User: The target is a phage tail assembly protein from Paenibacillus: MTEKKTTTPAEAENEGKHVLKFSKPFKFEDQEPITELVFDWDKVNGRKLIALSERLALNDMDSPIKAVNMKFQAAVCAEAAGVPFQLIEELPGGVFGRATAMAQSFLLGLE

The starting nanobody, numbered sequentially like the target, is: EVQLVESGGGLVQAGGSLRLSCVASGITDSSRELAWYRQPPGNERDWVATIKDGRTWYADSVKGRFTVSRDNAKNTLYLQMNSLEPEDTATYYCWDFNSDIWGQGTLVTVSS

This is the structural model for those sequences.
């Protein structure tokens, strides 16, 4: 007897997306606290990646390799989640680290 | 290429209202992060409001008084400023995150 394989409604809704859940609510300025970010990587195409890369590479003098990587990864997170870049910058450090790690995994998959 | 031109600044009495406009040529993507910043005299540029993919965010200092909006057909970003106070006096700039391009700014002076 072959077992039936079906995609659940939740799995279908999350296709091509990753969810970052927070352990405690995060409040950004005038917004209601949020408990998660949903990264839709389909929003970040090559044109956007090139534009973000050019913007960030021209003016980063402090830690060109690491600073550009973190700032670039944060910008990719903001695009994928549909939130302002400033919101990503204000995330608690551990949450920020998880977000940028997810962006890094996305970027490496393009290799 | 992206070009941003602000307008609508001027002198207004405290408690008054003013609507700023930013014509944003070269931007056709409604998901794009566009923002208003302001630079009070002698101070650093402060974030005011953002619109991205039809959603809006505001600094706490302008919450409930300012409204950002975008007319995609006219490629224009707006900032409706109500209940203005002297502390809102600043040069207001529109900004496109993706290109890191700023407009030249429009001065708003709120007199008591």
């Amino acid at each position: 007897m072959t077992e039936k394989k079906t995609t659940t409604p939740a799995e279908a809704e999350n296709e091509g997306k990753h969810v970052l859940k927070f352990s405690k609510p995060f409040k950004f300025e005038d917004q209601e606290p949020i408990t998660e970010l949903v990264f839709d990587w389909d929003k970040v195409n090559g044109r956007k990646l090139i534009a973000l890369s050019e913007r960030l590479a021209l003016n980063d003098m402090d830690s060109p390799i690491k600073a550009v990587n973190m700032k670039f990864q944060a910008a990719v997170c903001a695009e994928a989640a549909g939130v302002p870049f400033q919101l990503i910058e204000e995330l608690p450090g551990g949450v920020f680290g998880r977000a940028t790690a997810m962006a890094q995994s996305f970027l490496l998959g393009l290799e | 290429e992206v070009q941003l031109v602000e307008s609508g600044g001027g002198l207004v009495q405290a408690g008054g209202s003013l609507r700023l406009s930013c014509v944003a040529s070269g931007i056709t993507d409604s998901s794009r992060e566009l923002a208003w910043y302001r630079q009070p005299p002698g101070n650093e540029r402060d974030w005011v409001a953002t619109i991205k993919d039809g959603r809006t965010w505001y600094a706490d200092s302008v919450k409930g008084r300012f409204t950002v909006s975008r007319d995609n057909a006219k490629n224009t970003l707006y900032l409706q400023m109500n209940s203005l106070e002297p502390e809102d006096t600043a040069t207001y700039y529109c900004w496109d995150f993706n290109s890191d391009i700023w407009g030249q700014g429009t001065l708003v002076t709120v007199s008591s």

Model: All structures and binding effects here are computed predictions, not laboratory measurements.

User: The first trial combines Y58H and D100Y. The binder's Tyr58, in CDR2, hydrogen-bonds through its backbone to target Asp30, while its CDR3 Asp100 forms a salt bridge with target Arg55. Is this variant predicted to outperform the starting design, our reference?

Model: No, it underperforms badly, with no reliable placement on the target. Losing the salt bridge may matter, but either replacement could be responsible.

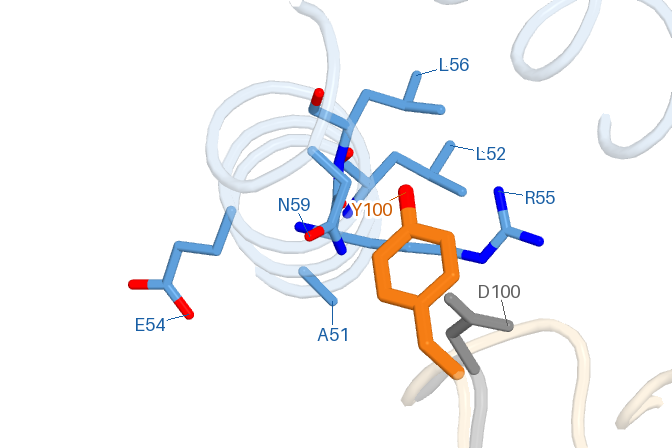
D100Y overlaid on the reference pose near target Arg55 and Asn59, with the old side chain gray, the new one orange and target residues blue. Only one of the repeated predictions is pictured each time, with dashes for its possible hydrogen bonds; some don't hold up in repeat predictions, and the text doesn't count them.

User: Are K52N and F97L together predicted to strengthen or weaken binding? The binder's Lys52, in CDR2, pairs with target Glu79 and hydrogen-bonds to the Ala78 and Val83 backbones. Its CDR3 Phe97 rests against target Arg55 and Phe85.

Model: Neither; predicted binding stays about the same, so the reference stands. Asn52 makes no lasting contact, while Leu97 keeps a backbone hydrogen bond to target Arg55 and still meets Phe85. The lysine's contacts seem dispensable, unless the leucine compensates.

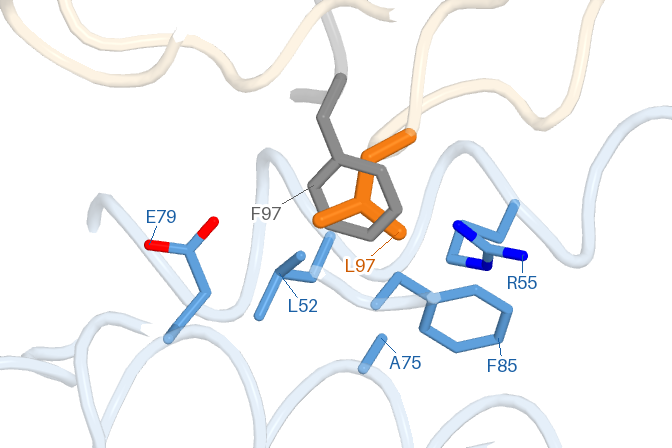
F97L beside target Arg55 and Phe85.

User: Could K52Y alone, at that same lysine, give a tighter predicted hold?

Model: No, a far looser one, without a dependable binding position. Since asparagine was tolerated alongside Leu97, the ring's bulk is a likelier problem than the lost charge.

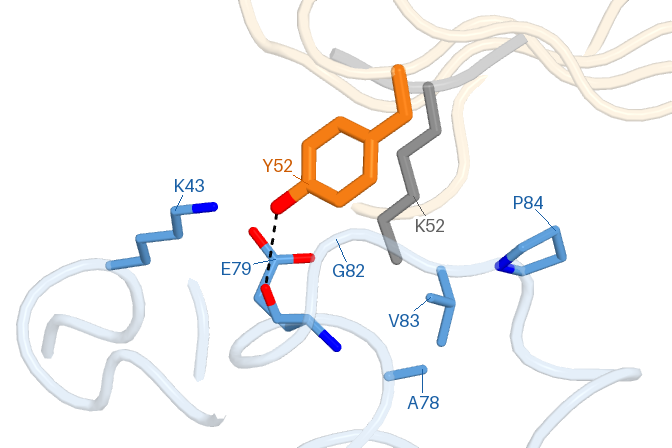
K52Y near target Ala78, Glu79 and Val83.

User: Next come Y58M and F97Y, at the binder residues touching target Asp30 and target Arg55 and Phe85, respectively. Should this variant bind worse than the reference?

Model: No, it is predicted to bind better and becomes the reference. Both positions keep their contacts, and the binder's Arg55 gains a hydrogen bond to the target's Gly82 backbone. This trial alone cannot credit either replacement.

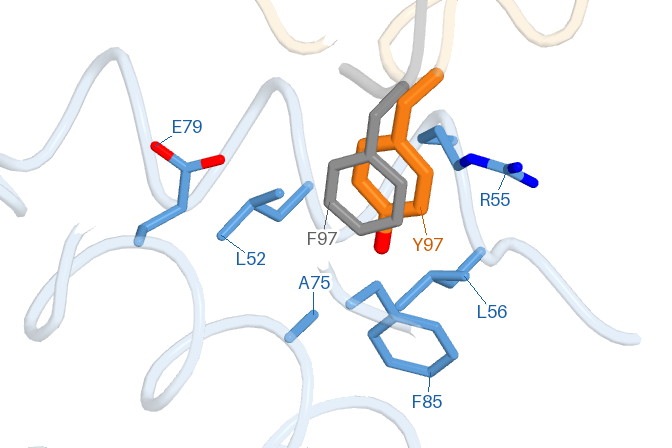
F97Y among target Leu52, Arg55 and Phe85.

User: M58Y restores tyrosine where the binder's Met58 lies against target Asp30. Does it outperform the reference in the prediction?

Model: No, it underperforms, so methionine earns its place. Tyrosine makes the same backbone hydrogen bonds and side-chain contact, leaving the preference unexplained.

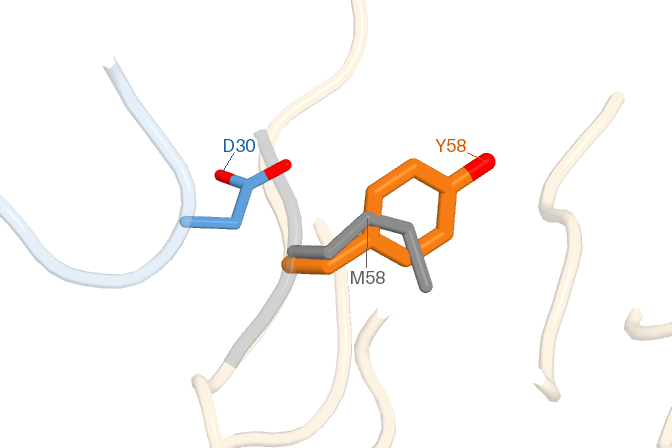
M58Y beside target Asp30.

User: Are T56D and W95F together predicted to strengthen or weaken binding? The binder's CDR2 Thr56 hydrogen-bonds through its backbone to target Gln31, and its CDR3 Trp95 only grazes target Arg55.

Model: They are predicted to weaken it greatly, and the complex becomes uncertain. Aspartate might be unwelcome near the target's acidic Glu29 and Asp30 loop, but the replacements are not separated here.

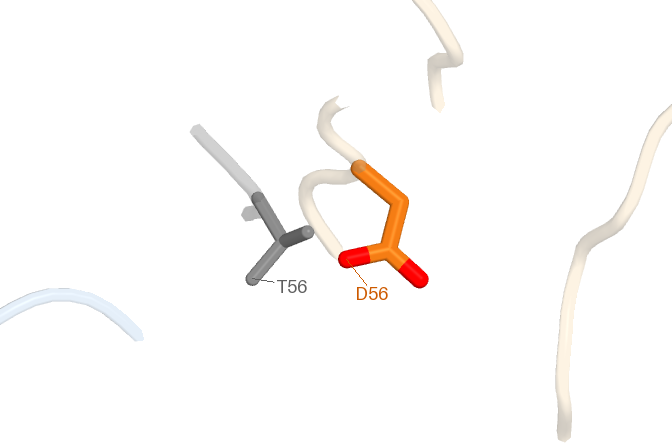
T56D, with no target residue close enough to draw.

User: The binder's Asn98, in CDR3, only brushes target Arg55. Could N98L give a tighter predicted hold?

Model: Yes, a tighter hold, making this the new reference. Leu98 settles against target Ala51 and Leu52, probably covering a nonpolar patch of helix that asparagine left unused.

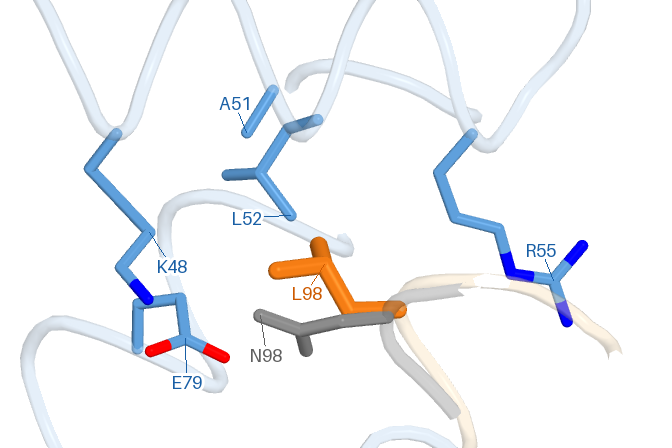
N98L beside target Ala51 and Leu52.

User: Y97N replaces the binder's ring lying against target Arg55 and Phe85. Should it bind worse than the reference?

Model: Yes, far worse in the prediction. Asn97 adds a hydrogen bond to target Arg55 but gives up the ring's packing. The binder's Asp29 and Asp100 also lose their salt bridges to target Lys48 and Arg55. A small polar group apparently cannot replace that surface.

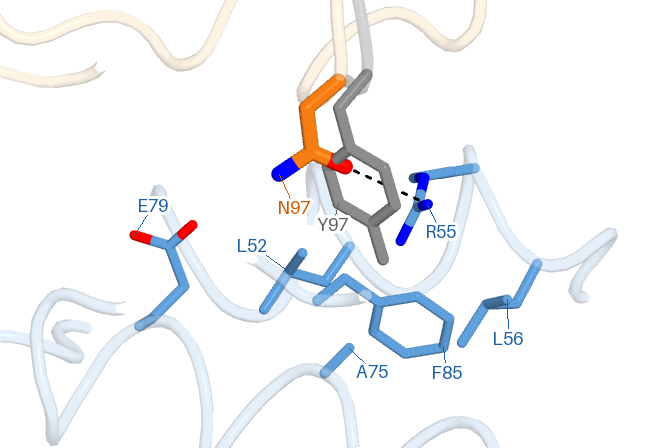
Y97N near target Arg55 and Phe85.

User: D100E lengthens the binder's acid paired with target Arg55. Is it predicted to outperform the reference?

Model: No, it underperforms. Glu100 keeps the salt bridge and even adds a hydrogen bond to target Asn59, so the contacts do not explain the loss. The longer, more flexible side chain may cost more to fix in place.

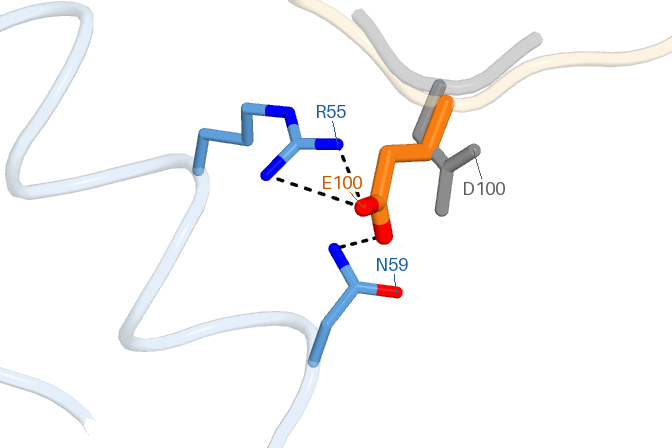
D100E with target Arg55 and Asn59.

User: Is W95F alone, where the binder's tryptophan skims target Arg55, predicted to strengthen or weaken binding?

Model: It is predicted to weaken it. Phe95 makes similarly faint contact, but binder Asp29 loses target Lys48, and binder Arg55 loses target Gly82. Tryptophan may therefore support the binder's loops. The drop is milder than with T56D included, hinting that Asp56 also hurt, though the reference has since changed.

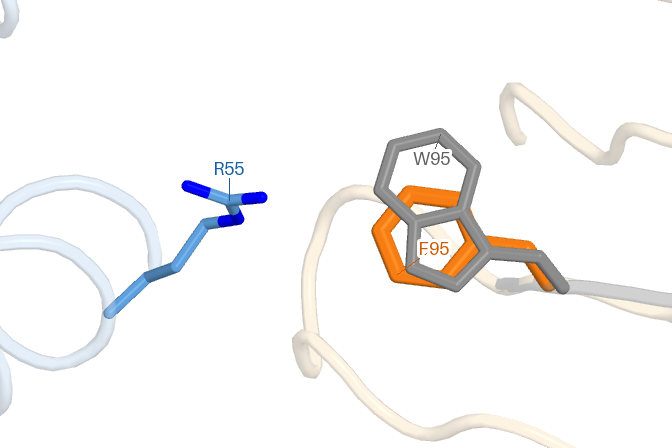
W95F near target Arg55.

User: Could R55H with Y97K give a tighter predicted hold? The binder's own Arg55, in CDR2, bonds to the target's Gly82 backbone, while its Tyr97 lies against the target's Arg55 and Phe85.

Model: No, a much looser hold, with no trustworthy docked arrangement. Lys97 would put positive charge beside the target's arginine, and histidine may not reach Gly82. Either could contribute.

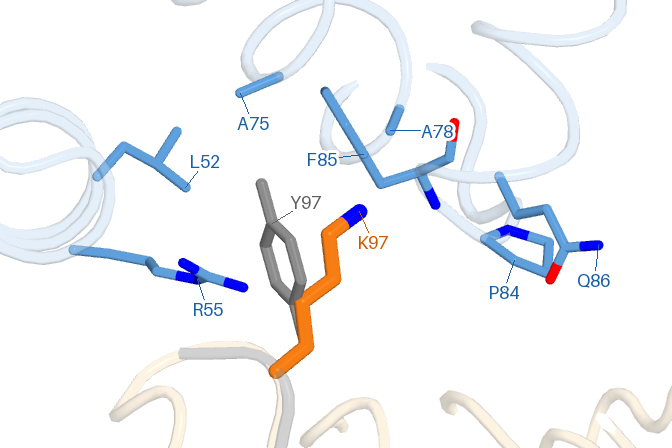
Y97K overlaid on the reference pose near target Arg55 and Phe85.

User: R55W and L98Y change that same binder arginine and the leucine touching target Ala51 and Leu52. Should this variant bind worse than the reference?

Model: Yes, it is expected to bind far worse, and its position on the target is unresolved. The larger rings may crowd the interface, though neither is tried alone.

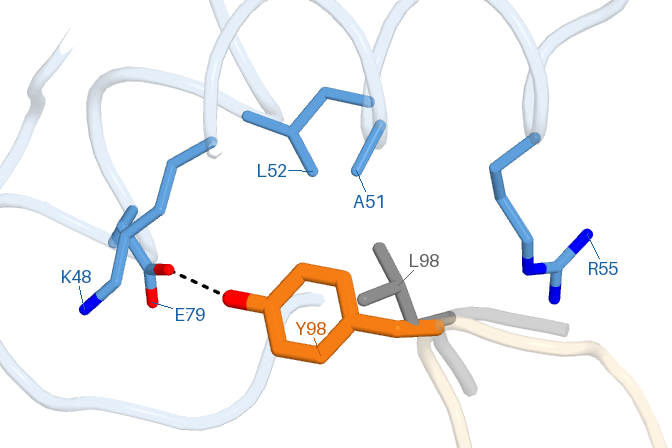
L98Y near target Ala51, Leu52 and Arg55.

User: L98D puts an acid in place of the binder's leucine on the Ala51 and Leu52 patch. Does it outperform the reference in the prediction?

Model: No, it underperforms by a wide margin. Asp98 loses that packing and sits near target Glu79, where like charges probably repel. The binder's Lys52 also loses contact with target Ala78 and Gly82.

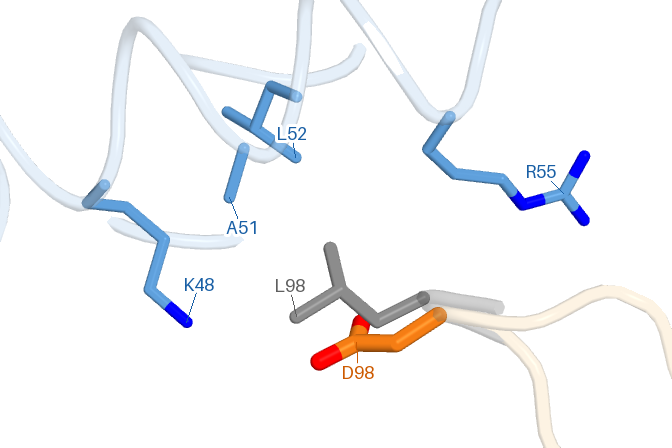
L98D near target Lys48, Ala51 and Leu52.

User: Are Y97H and L98N together predicted to strengthen or weaken binding? These neighboring binder residues cover target Arg55 and Phe85, and Ala51 and Leu52, respectively.

Model: They are predicted to weaken it sharply. His97 retains the tyrosine's contacts, whereas Asn98 makes only glancing ones. Undoing the earlier leucine gain likely explains part of this, but histidine's share is unknown.

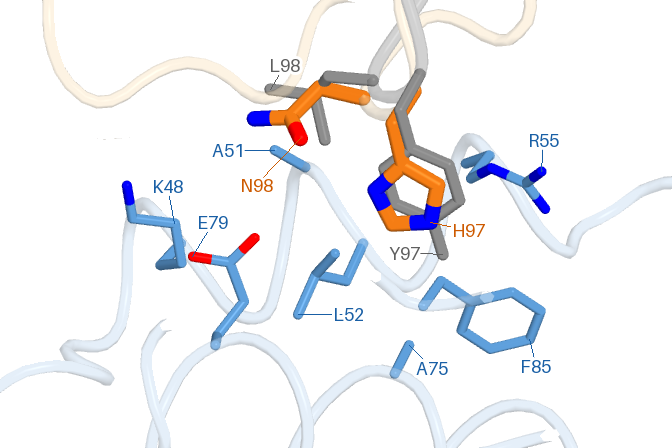
Y97H and L98N among target Ala51, Leu52, Arg55 and Phe85.

User: Could L98V, a smaller nonpolar residue on the target's Ala51 and Leu52 patch, give a tighter predicted hold?

Model: No, a looser one, though the loss is milder than with aspartate. Val98 touches target Ala51 but no longer Leu52, suggesting that reach matters as well as hydrophobicity.

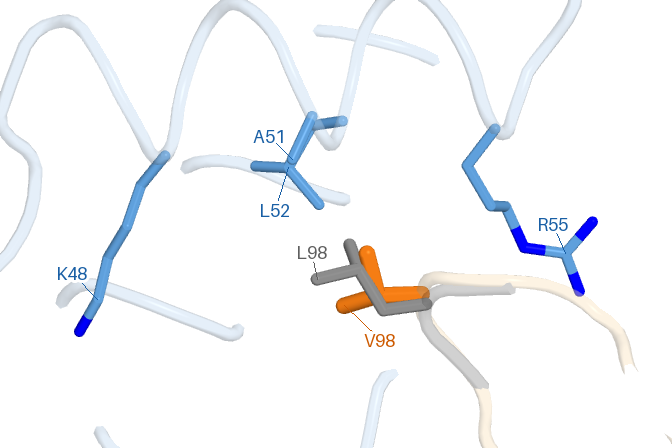
L98V beside target Ala51 and Leu52.

User: Should E33Y with W57R bind worse than the reference? The binder's CDR1 Glu33 sits near target Glu79, touches Pro84 and hydrogen-bonds to the Phe85 backbone. Its CDR2 Trp57 nestles against target Phe28, Gln31, Val83 and Pro84.

Model: Yes, predicted binding is far worse, and no convincing complex emerges. Arginine probably suits that largely nonpolar site poorly, and tyrosine may forfeit the hydrogen bond, but their effects cannot be separated.

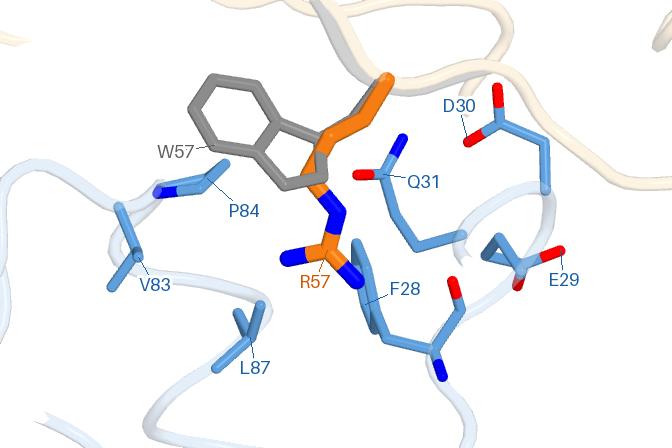
W57R overlaid on the reference pose near target Phe28, Gln31, Val83 and Pro84.

User: Which design is best overall?

Model: The one carrying Y58M, F97Y and N98L, which has a confidently modelled interface and is predicted to bind far better than the start: EVQLVESGGGLVQAGGSLRLSCVASGITDSSRELAWYRQPPGNERDWVATIKDGRTWMADSVKGRFTVSRDNAKNTLYLQMNSLEPEDTATYYCWDYLSDIWGQGTLVTVSS

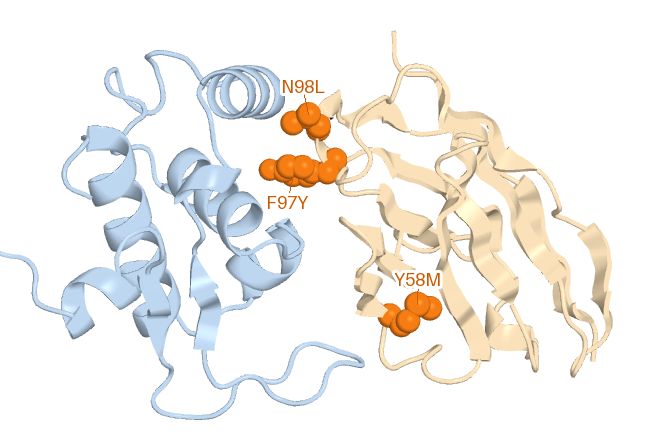
The final complex, with the target pale blue, the binder pale orange and the changed side chains as orange spheres.

User: What does this target want from a binder?

Model: The predictions favor nonpolar coverage of its helices by CDR3. Binder position 98 does best with leucine, which reaches target Ala51 and Leu52. Position 97 appears to need a substantial ring or hydrophobic side chain against target Phe85, with tyrosine in the best design. Beside these, aspartate suits binder position 100 better than glutamate for pairing with target Arg55.

On the target's loops, the modelled interface relies on binder Trp57 against Phe28, Val83 and Pro84, and on backbone hydrogen bonds from binder Thr56 and Met58 to Gln31 and Asp30. Methionine is preferred to tyrosine at 58, and tryptophan to phenylalanine at 95. The binder's Glu33, Lys52 and Arg55 bond to the target's backbone, though their individual worth is less certain.

The predictions argue against tyrosine at binder position 52, a small polar residue at 97, and a short, polar or acidic one at 98. They also discourage trading good packing for an extra hydrogen bond.